# A nanobody against a Haemophilus DUF1871 protein

The nanobody covers a mostly helical surface of a DUF1871 family protein from Haemophilus. Aromatic and aliphatic side chains lie there among acidic ones, with an arginine on an adjoining loop.

Target sequence: MEINEIRTIFLKYWDPILIGDNELLIDEYDNYVNSMFGYLKRDNIDIDDIVDLLILFENEMGVETDLYTKRNVASKLIK

Starting nanobody: EVQLVESGGGLVQAGGSLRLSCVASGINFEDDLLAWYRQPPGNERDWVATIFEDRTRYADSVKGRFTVSRDNAKNTLYLQMNSLEPEDTATYYCWDRFNNIWGQGTLVTVSS

Folding the sequences together gives this model.
Amino acid sequence: MEINEIRTIFLKYWDPILIGDNELLIDEYDNYVNSMFGYLKRDNIDIDDIVDLLILFENEMGVETDLYTKRNVASKLIK
Amino acid sequence: EVQLVESGGGLVQAGGSLRLSCVASGINFEDDLLAWYRQPPGNERDWVATIFEDRTRYADSVKGRFTVSRDNAKNTLYLQMNSLEPEDTATYYCWDRFNNIWGQGTLVTVSS
């Protein structure tokens, strides 16, 4: 899974601060994208592992998406 | 063989402080998601704090009193516990999410 693919998934399916399609802000999640890129290199990572990291990111931003949103993002990152 | 070993528990009076350590062998903590849990006597194991890289999250009951940290050079996870209350009495466990391995626990008793 490449950085651009992760960024696209975050912008399209996660987007917890609602950037939408604002092209001036497309890199707003990049510190999380980079962290997820490293995290996904581990063997046998599952959806719950990814959800746990998304929870940490949301805590840092002071936001919360529902569990369905996080699990949906995770399923796209595994594939 | 992967092992996590907690230490630093003991008896402390309310308002006091303790620092718990969790030393890993057989793995490298550097890139792992790590957590502290606690099990009060006669109760279920409750989440306390999580750390990954420099990102942390705390249970509401410990926010502002507990600080999780790690020293990658020593392969050690820490829990600094300040302003301890009798309700903090529990066996404290460290957990490595990726390896799904728990330590043996260290007992903290906070007396009033």
């Amino acid at each position: 899974m490449e950085i651009n693919e992760i960024r696209t998934i975050f912008l399209k399916y996660w987007d917890p601060i609602l950037i939408g399609d604002n092209e001036l802000l497309i890199d707003e999640y990049d510190n999380y994208v980079n962290s997820m890129f490293g995290y996904l290199k581990r063997d046998n990572i599952d959806i719950d592992d990814i959800v746990d990291l998304l929870i940490l990111f949301e805590n840092e931003m002071g936001v919360e998406t529902d569990l369905y949103t996080k699990r949906n993002v995770a399923s796209k990152l595994i594939k | 063989e992967v092992q996590l070993v907690e230490s630093g528990g003991g008896l402390v009076q309310a308002g006091g402080s303790l620092r718990l350590s969790c030393v890993a062998s057989g793995i490298n903590f550097e890139d792992d998601l790590l957590a502290w849990y606690r099990q009060p006597p006669g109760n279920e194991r409750d989440w306390v704090a999580t750390i990954f890289e420099d990102r942390t999250r705390y249970a509401d009951s410990v926010k502002g009193r507990f600080t999780v940290s790690r020293d990658n050079a020593k392969n050690t996870l820490y829990l600094q516990m300040n302003s301890l209350e009798p309700e903090d009495t529990a066996t404290y466990y460290c957990w490595d999410r990726f390896n799904n391995i728990w330590g043996q626990g260290t007992l903290v008793t906070v007396s009033s």

Structures here are computed, not measured, and each change in binding reflects how a structure-predicting model rates that variant's interface. Residues are numbered sequentially along each chain, not by an antibody convention. Every round makes replacements in the parent, the best design so far.

## Round 1: F52→N/R55→N

In CDR2, the binder's F52 rests against target Y39 and L53, while its R55 lies along target Y32 and F57 and forms a salt bridge with E60. Changing both to asparagine is predicted to be severely damaging.

The variant cannot be placed reliably. Short polar side chains probably leave this hydrophobic patch poorly covered, and the starting design remains the parent.

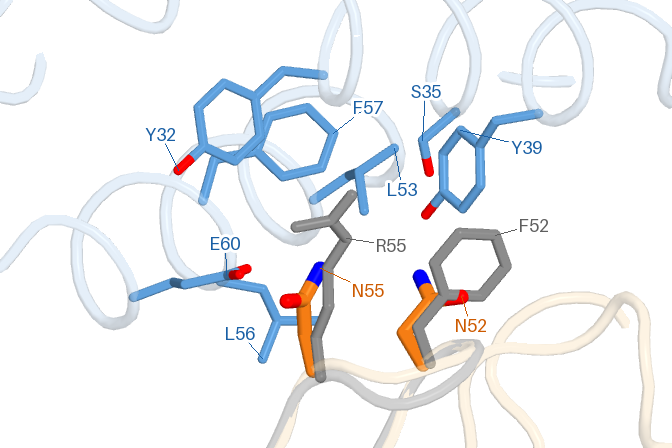
F52→N/R55→N on the parent's pose near target Y32, Y39, L53 and E60, with old side chains gray, new ones orange and target residues blue. Only one of the repeated predictions is pictured each time, with dashes for its possible hydrogen bonds; a bond that most other predictions lack is treated as absent in the text.

## Round 2: D31→F/T50→Y

The binder's D31, in CDR1, only grazes target R42, and its T50, in CDR2, contacts target L56. Aromatic rings at both positions are predicted to impair binding greatly.

No dependable pose emerges. Tyrosine may be too bulky beside L56, though the loss of an acid near R42 could also matter.

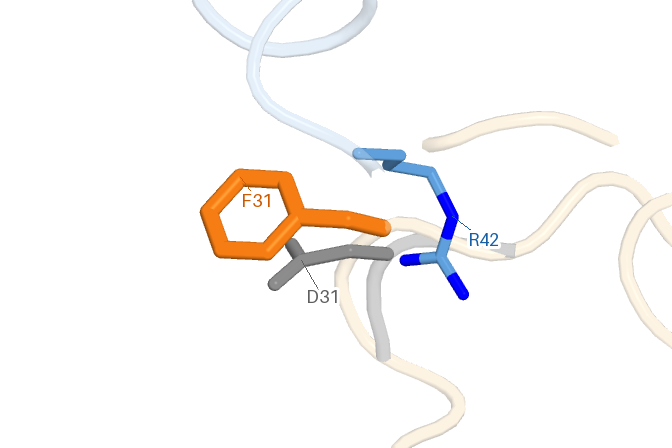
D31→F on the parent's pose, beside target R42.

## Round 3: R97→Y/N100→Q

In CDR3, the binder's R97 lies against target D48, D49 and D52, making salt bridges with the last two. Its N100 has no stable contact. This pair is predicted to be strongly deleterious.

The binder's position becomes uncertain. Plausibly, an aromatic ring suits the aspartate cluster poorly, with no positive charge supplied to compensate.

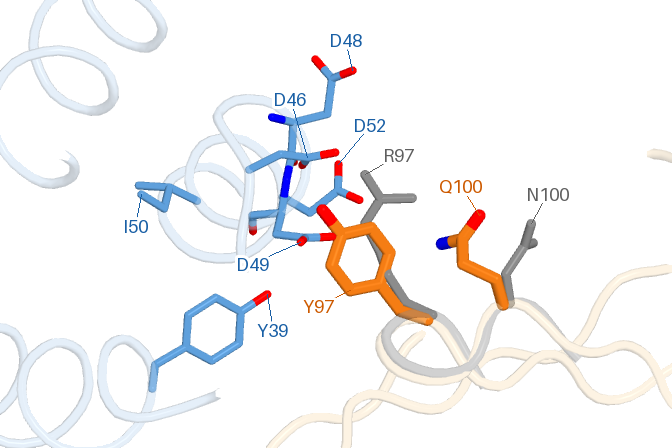
R97→Y/N100→Q on the parent's pose, near target D48, D49 and D52.

## Round 4: R97→Q/N100→K

The same binder positions change: R97, which pairs with target D49 and D52, and N100, which has no steady partner. These replacements are predicted to boost binding, and the variant becomes the parent.

Q97 hydrogen-bonds to both aspartates, and K100 takes over the salt bridge to D49. Binder E30 gains a backbone hydrogen bond with target R42, while binder L33 loses touch with target D52. Sharing the acidic patch between a neutral donor and a cation may explain the gain, although neither replacement is tested alone.

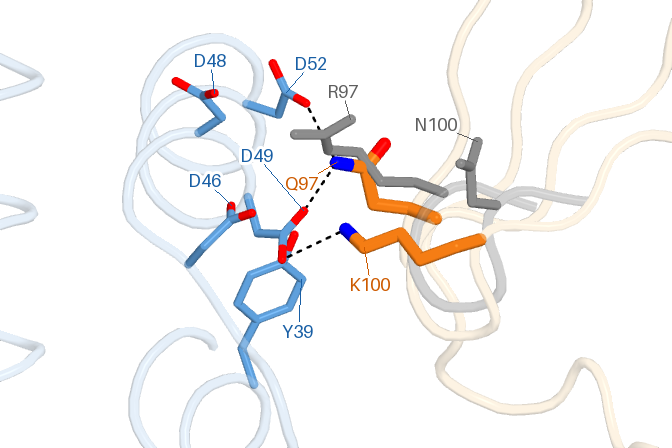
R97→Q/N100→K with target D48, D49 and D52.

## Round 5: F52→P/R57→G

The binder's F52 now meets target Y39, L53 and L56, and its R57, also in CDR2, leans on target I55 and N59. The replacements are predicted to diminish binding sharply.

There is no trustworthy pose. Proline removes the aromatic ring and constrains the backbone, making it a likely cause, though glycine's share cannot be separated here.

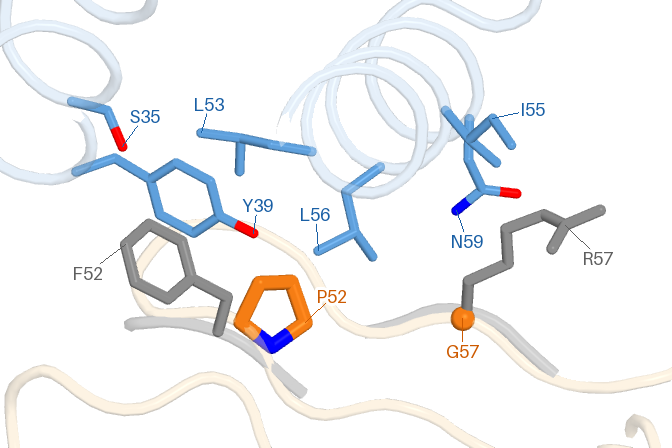
F52→P/R57→G on the parent's pose, near target Y39, L53, I55 and N59.

## Round 6: E53→S/R57→N

In CDR2, binder E53 hydrogen-bonds to target S35, while binder R57 contacts target I55 and N59. Shortening both is predicted to be damaging.

The model does not settle on a placement. Serine may be too short to reach S35, but either replacement could be responsible.

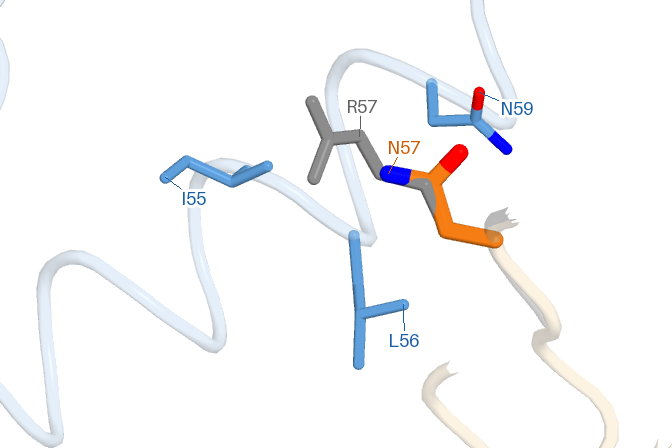
R57→N on the parent's pose, near target I55, L56 and N59.

## Round 7: D32→Y/R55→K

Binder D32, in CDR1, forms a salt bridge with target R42. Binder R55 runs along target Y32 and F57 and pairs with E60. The variant is predicted to impair binding.

The new tyrosine rests against R42, and K55 touches target Y32, L56, F57 and E60, but both salt bridges are gone. Binder D54 also ends up near the like-charged target E60, suggesting a poorer charge balance overall.

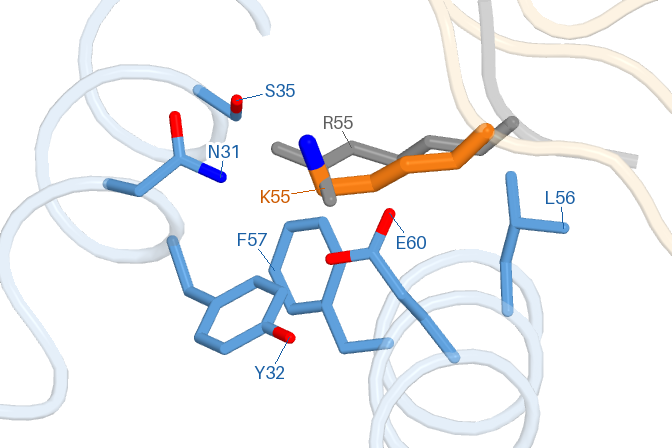
R55→K among target Y32, L56, F57 and E60.

## Round 8: D32→G/R57→E

These replacements remove binder D32, the partner of target R42, and binder R57, which lies against target I55 and N59. They are predicted to be highly deleterious.

No reliable arrangement results. Glycine cannot pair with R42, and the added glutamate may be repelled by a largely acidic surface.

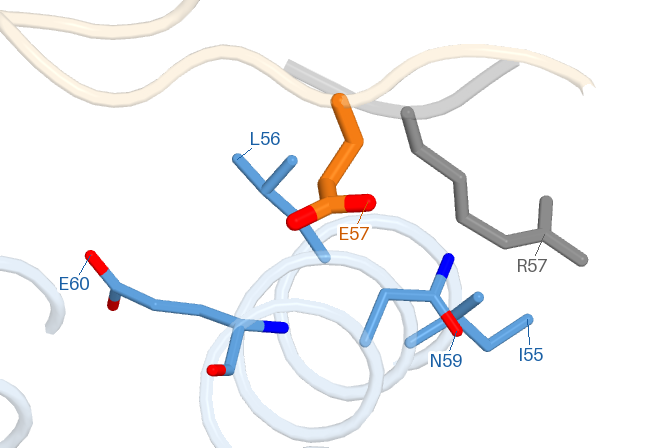
R57→E near target I55, N59 and E60.

## Round 9: D32→S/K100→N

Binder D32 and K100 make salt bridges with target R42 and D49, respectively. Neutralizing both is predicted to diminish binding greatly.

The pose is again unresolved. Since position 100 reverts to its starting asparagine, one reading is that Q97 needs a cation nearby, but losing D32 may be enough by itself.

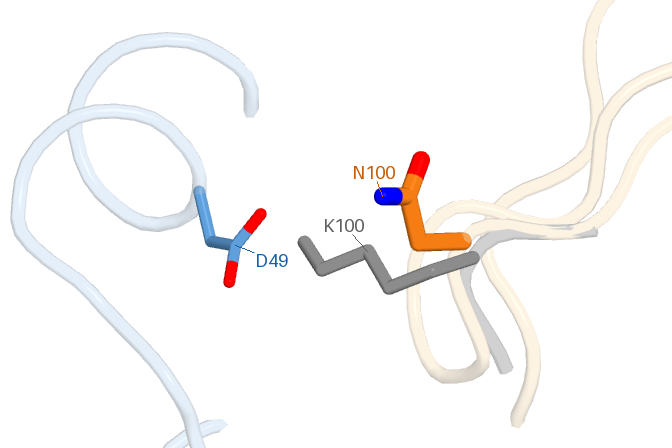
K100→N on the parent's pose, beside target D49.

## Round 10: L33→P/T50→S

The binder's L33, in CDR1, contacts target Y39, and its T50 now just brushes target L56. This combination is predicted to be very damaging.

The model offers no firm placement. Both replacements remove nonpolar surface, and proline may also distort the end of CDR1.

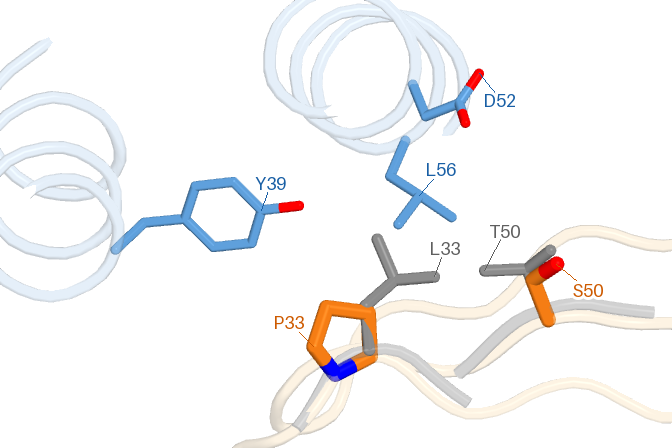
L33→P/T50→S near target Y39, D52 and L56.

## Round 11: R55→Y/Q97→A

Binder R55 covers target Y32 and F57 and pairs with E60, while binder Q97 hydrogen-bonds to target D49 and D52. Together the replacements are predicted to be deleterious.

The nanobody adopts a different pose. Y55 sits against target N31 and N34, hydrogen-bonding to the latter, and A97 hardly reaches target L56. Losing polar anchors in both loops probably allows the shift.

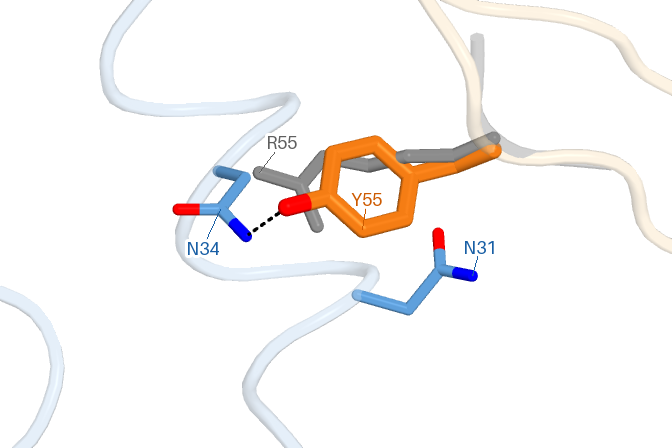
R55→Y near target N31 and N34, with the parent laid onto the new pose.

## Round 12: D32→Y/F98→E

Binder D32 pairs with target R42, and binder F98, in CDR3, lies against target Y39, R42 and I45. The change is predicted to impair binding.

E98 makes its own salt bridge with R42, which the new tyrosine scarcely touches. Binder R55 gains a hydrogen bond to target S35, but binder L33 leaves target Y39. An acid at 98 apparently does not make up for what is removed.

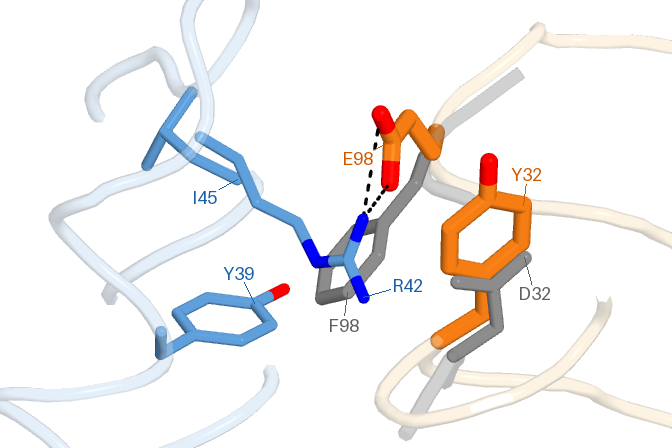
D32→Y/F98→E with target Y39, R42 and I45.

## Round 13: F52→Y/F98→G

Binder F52 contacts target Y39, L53 and L56, while binder F98 contacts target Y39, R42 and I45. The pair is predicted to be advantageous and is carried forward.

Y52 stays against Y39 and L53 and adds a hydrogen bond to the Y39 backbone. G98 makes a backbone hydrogen bond with target N44. Binder Q97 trades its hydrogen bond with target D49 for one with Y39, and binder E30 loses its bond to R42. The new hydroxyl may fix the ring in place, while glycine may give Q97 room.

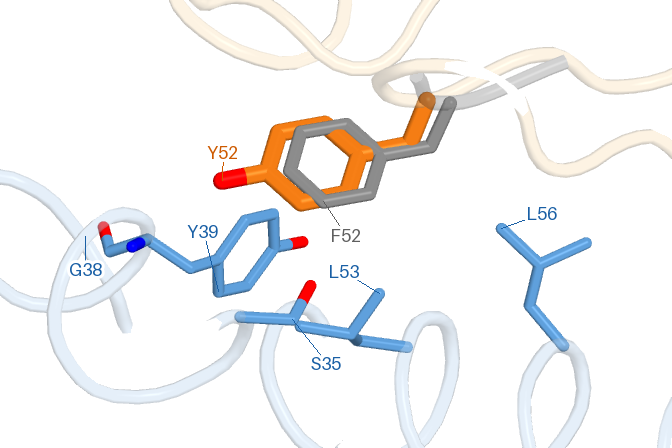
F52→Y near target S35, Y39, L53 and L56.

## Round 14: R55→I/R57→G

In this parent, binder R55 hydrogen-bonds to target N31, lies over Y32, L56 and F57, and pairs with E60. Binder R57 contacts target I55 and N59. Replacing both arginines is predicted to improve binding, giving a new parent.

The binder's isoleucine nestles against target Y32, L56, F57 and E60, while G57 makes only glancing contact. Binder D31 gains a salt bridge with target R42, binder L33 moves from target Y39 to L53, and binder T50 meets L56. Backbone hydrogen bonds from binder T56 and G98 are lost.

A branched hydrophobic side chain may fit this patch well enough to outweigh the E60 salt bridge. G57 also appeared in round 5, which points toward proline as the problem there.

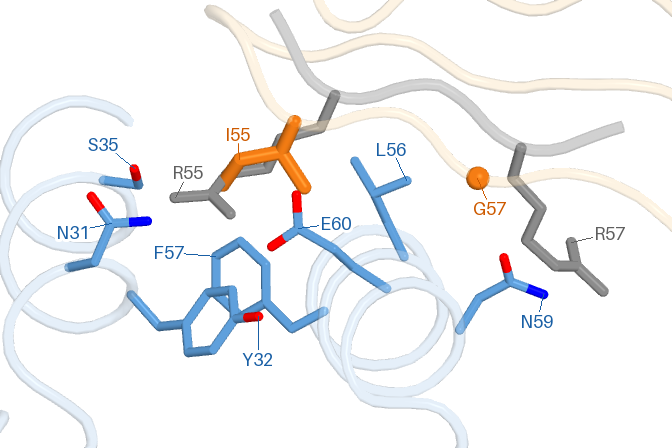
R55→I/R57→G with target Y32, L56, F57, N59 and E60.

## Round 15: L33→E/E53→M

Binder L33 rests on target L53, and binder E53 touches and hydrogen-bonds to target S35. These replacements are predicted to impair binding severely, so the parent stays.

No credible pose is found. The chemistry looks mismatched at both sites, with a charge facing leucine and a nonpolar side chain facing serine.

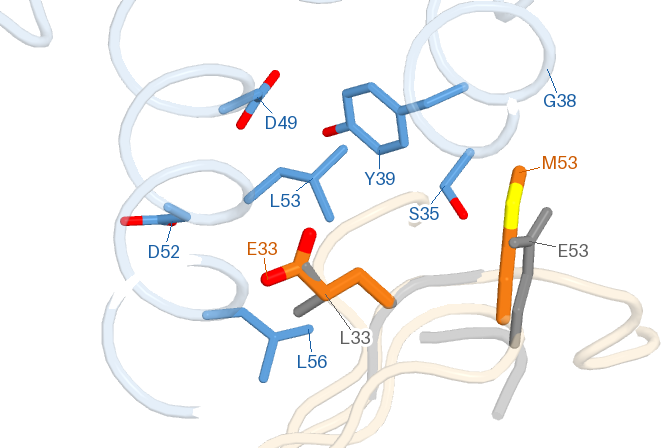
L33→E/E53→M on the parent's pose, near target S35, Y39 and L53.

## Round 16: Y52→F/I55→L

Binder Y52 lies against target S35, Y39 and L53 and hydrogen-bonds to the backbones of S35 and Y39. Binder I55 contacts target Y32, L56, F57 and E60. This conservative pair is predicted to diminish binding.

F52 still meets Y39 and L53 but has no hydroxyl for those bonds, and L55 no longer reaches E60. The hydroxyl, the side chain's branching, or both probably matter.

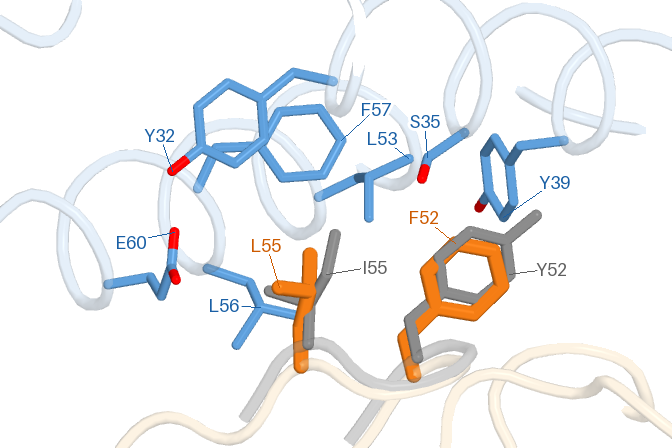
Y52→F/I55→L with target Y32, S35, Y39, L53, F57 and E60.

## The final design

The best design comes from round 14 and carries F52→Y/R55→I/R57→G/R97→Q/F98→G/N100→K. Its interface is modelled with confidence, and it is predicted to bind far better than the start.

Final nanobody: EVQLVESGGGLVQAGGSLRLSCVASGINFEDDLLAWYRQPPGNERDWVATIYEDITGYADSVKGRFTVSRDNAKNTLYLQMNSLEPEDTATYYCWDQGNKIWGQGTLVTVSS

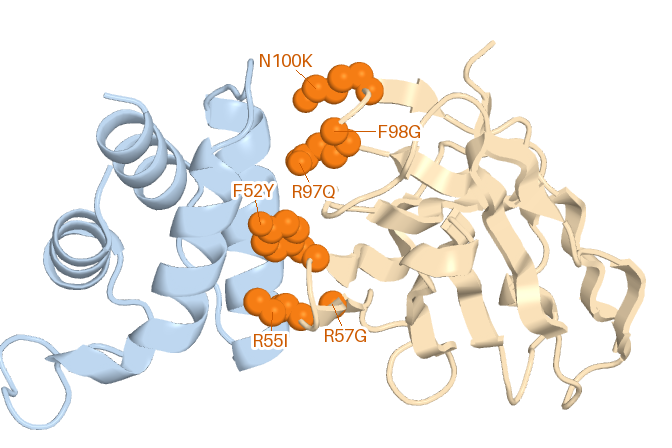
The final complex, with the target pale blue, the binder pale orange and side chains that differ from the start as orange spheres.

## What this target wants

The predictions favor a hydrophobic center with matched polar partners around it, though paired replacements make individual preferences inferences. At the center, they favor binder Y52, whose ring meets target Y39 and L53 while its hydroxyl reaches the backbone, and binder I55 over target Y32, L56 and F57. Binder L33 and T50 complete the cover of target L53 and L56.

At the edges, they favor acids at binder positions 31 and 32 for target R42, and binder E53 for target S35. Target D49 and D52 suit a neutral hydrogen-bonding glutamine at 97 together with lysine at 100. Glycine serves at binder positions 57 and 98.

The predictions argue against losing binder D32 or E53, putting proline at 33 or 52, adding a charge at 33, or placing tyrosine at 50 or 97. They also disfavor short polar residues at 52 and 55 together, where the target offers its aromatic and aliphatic surface.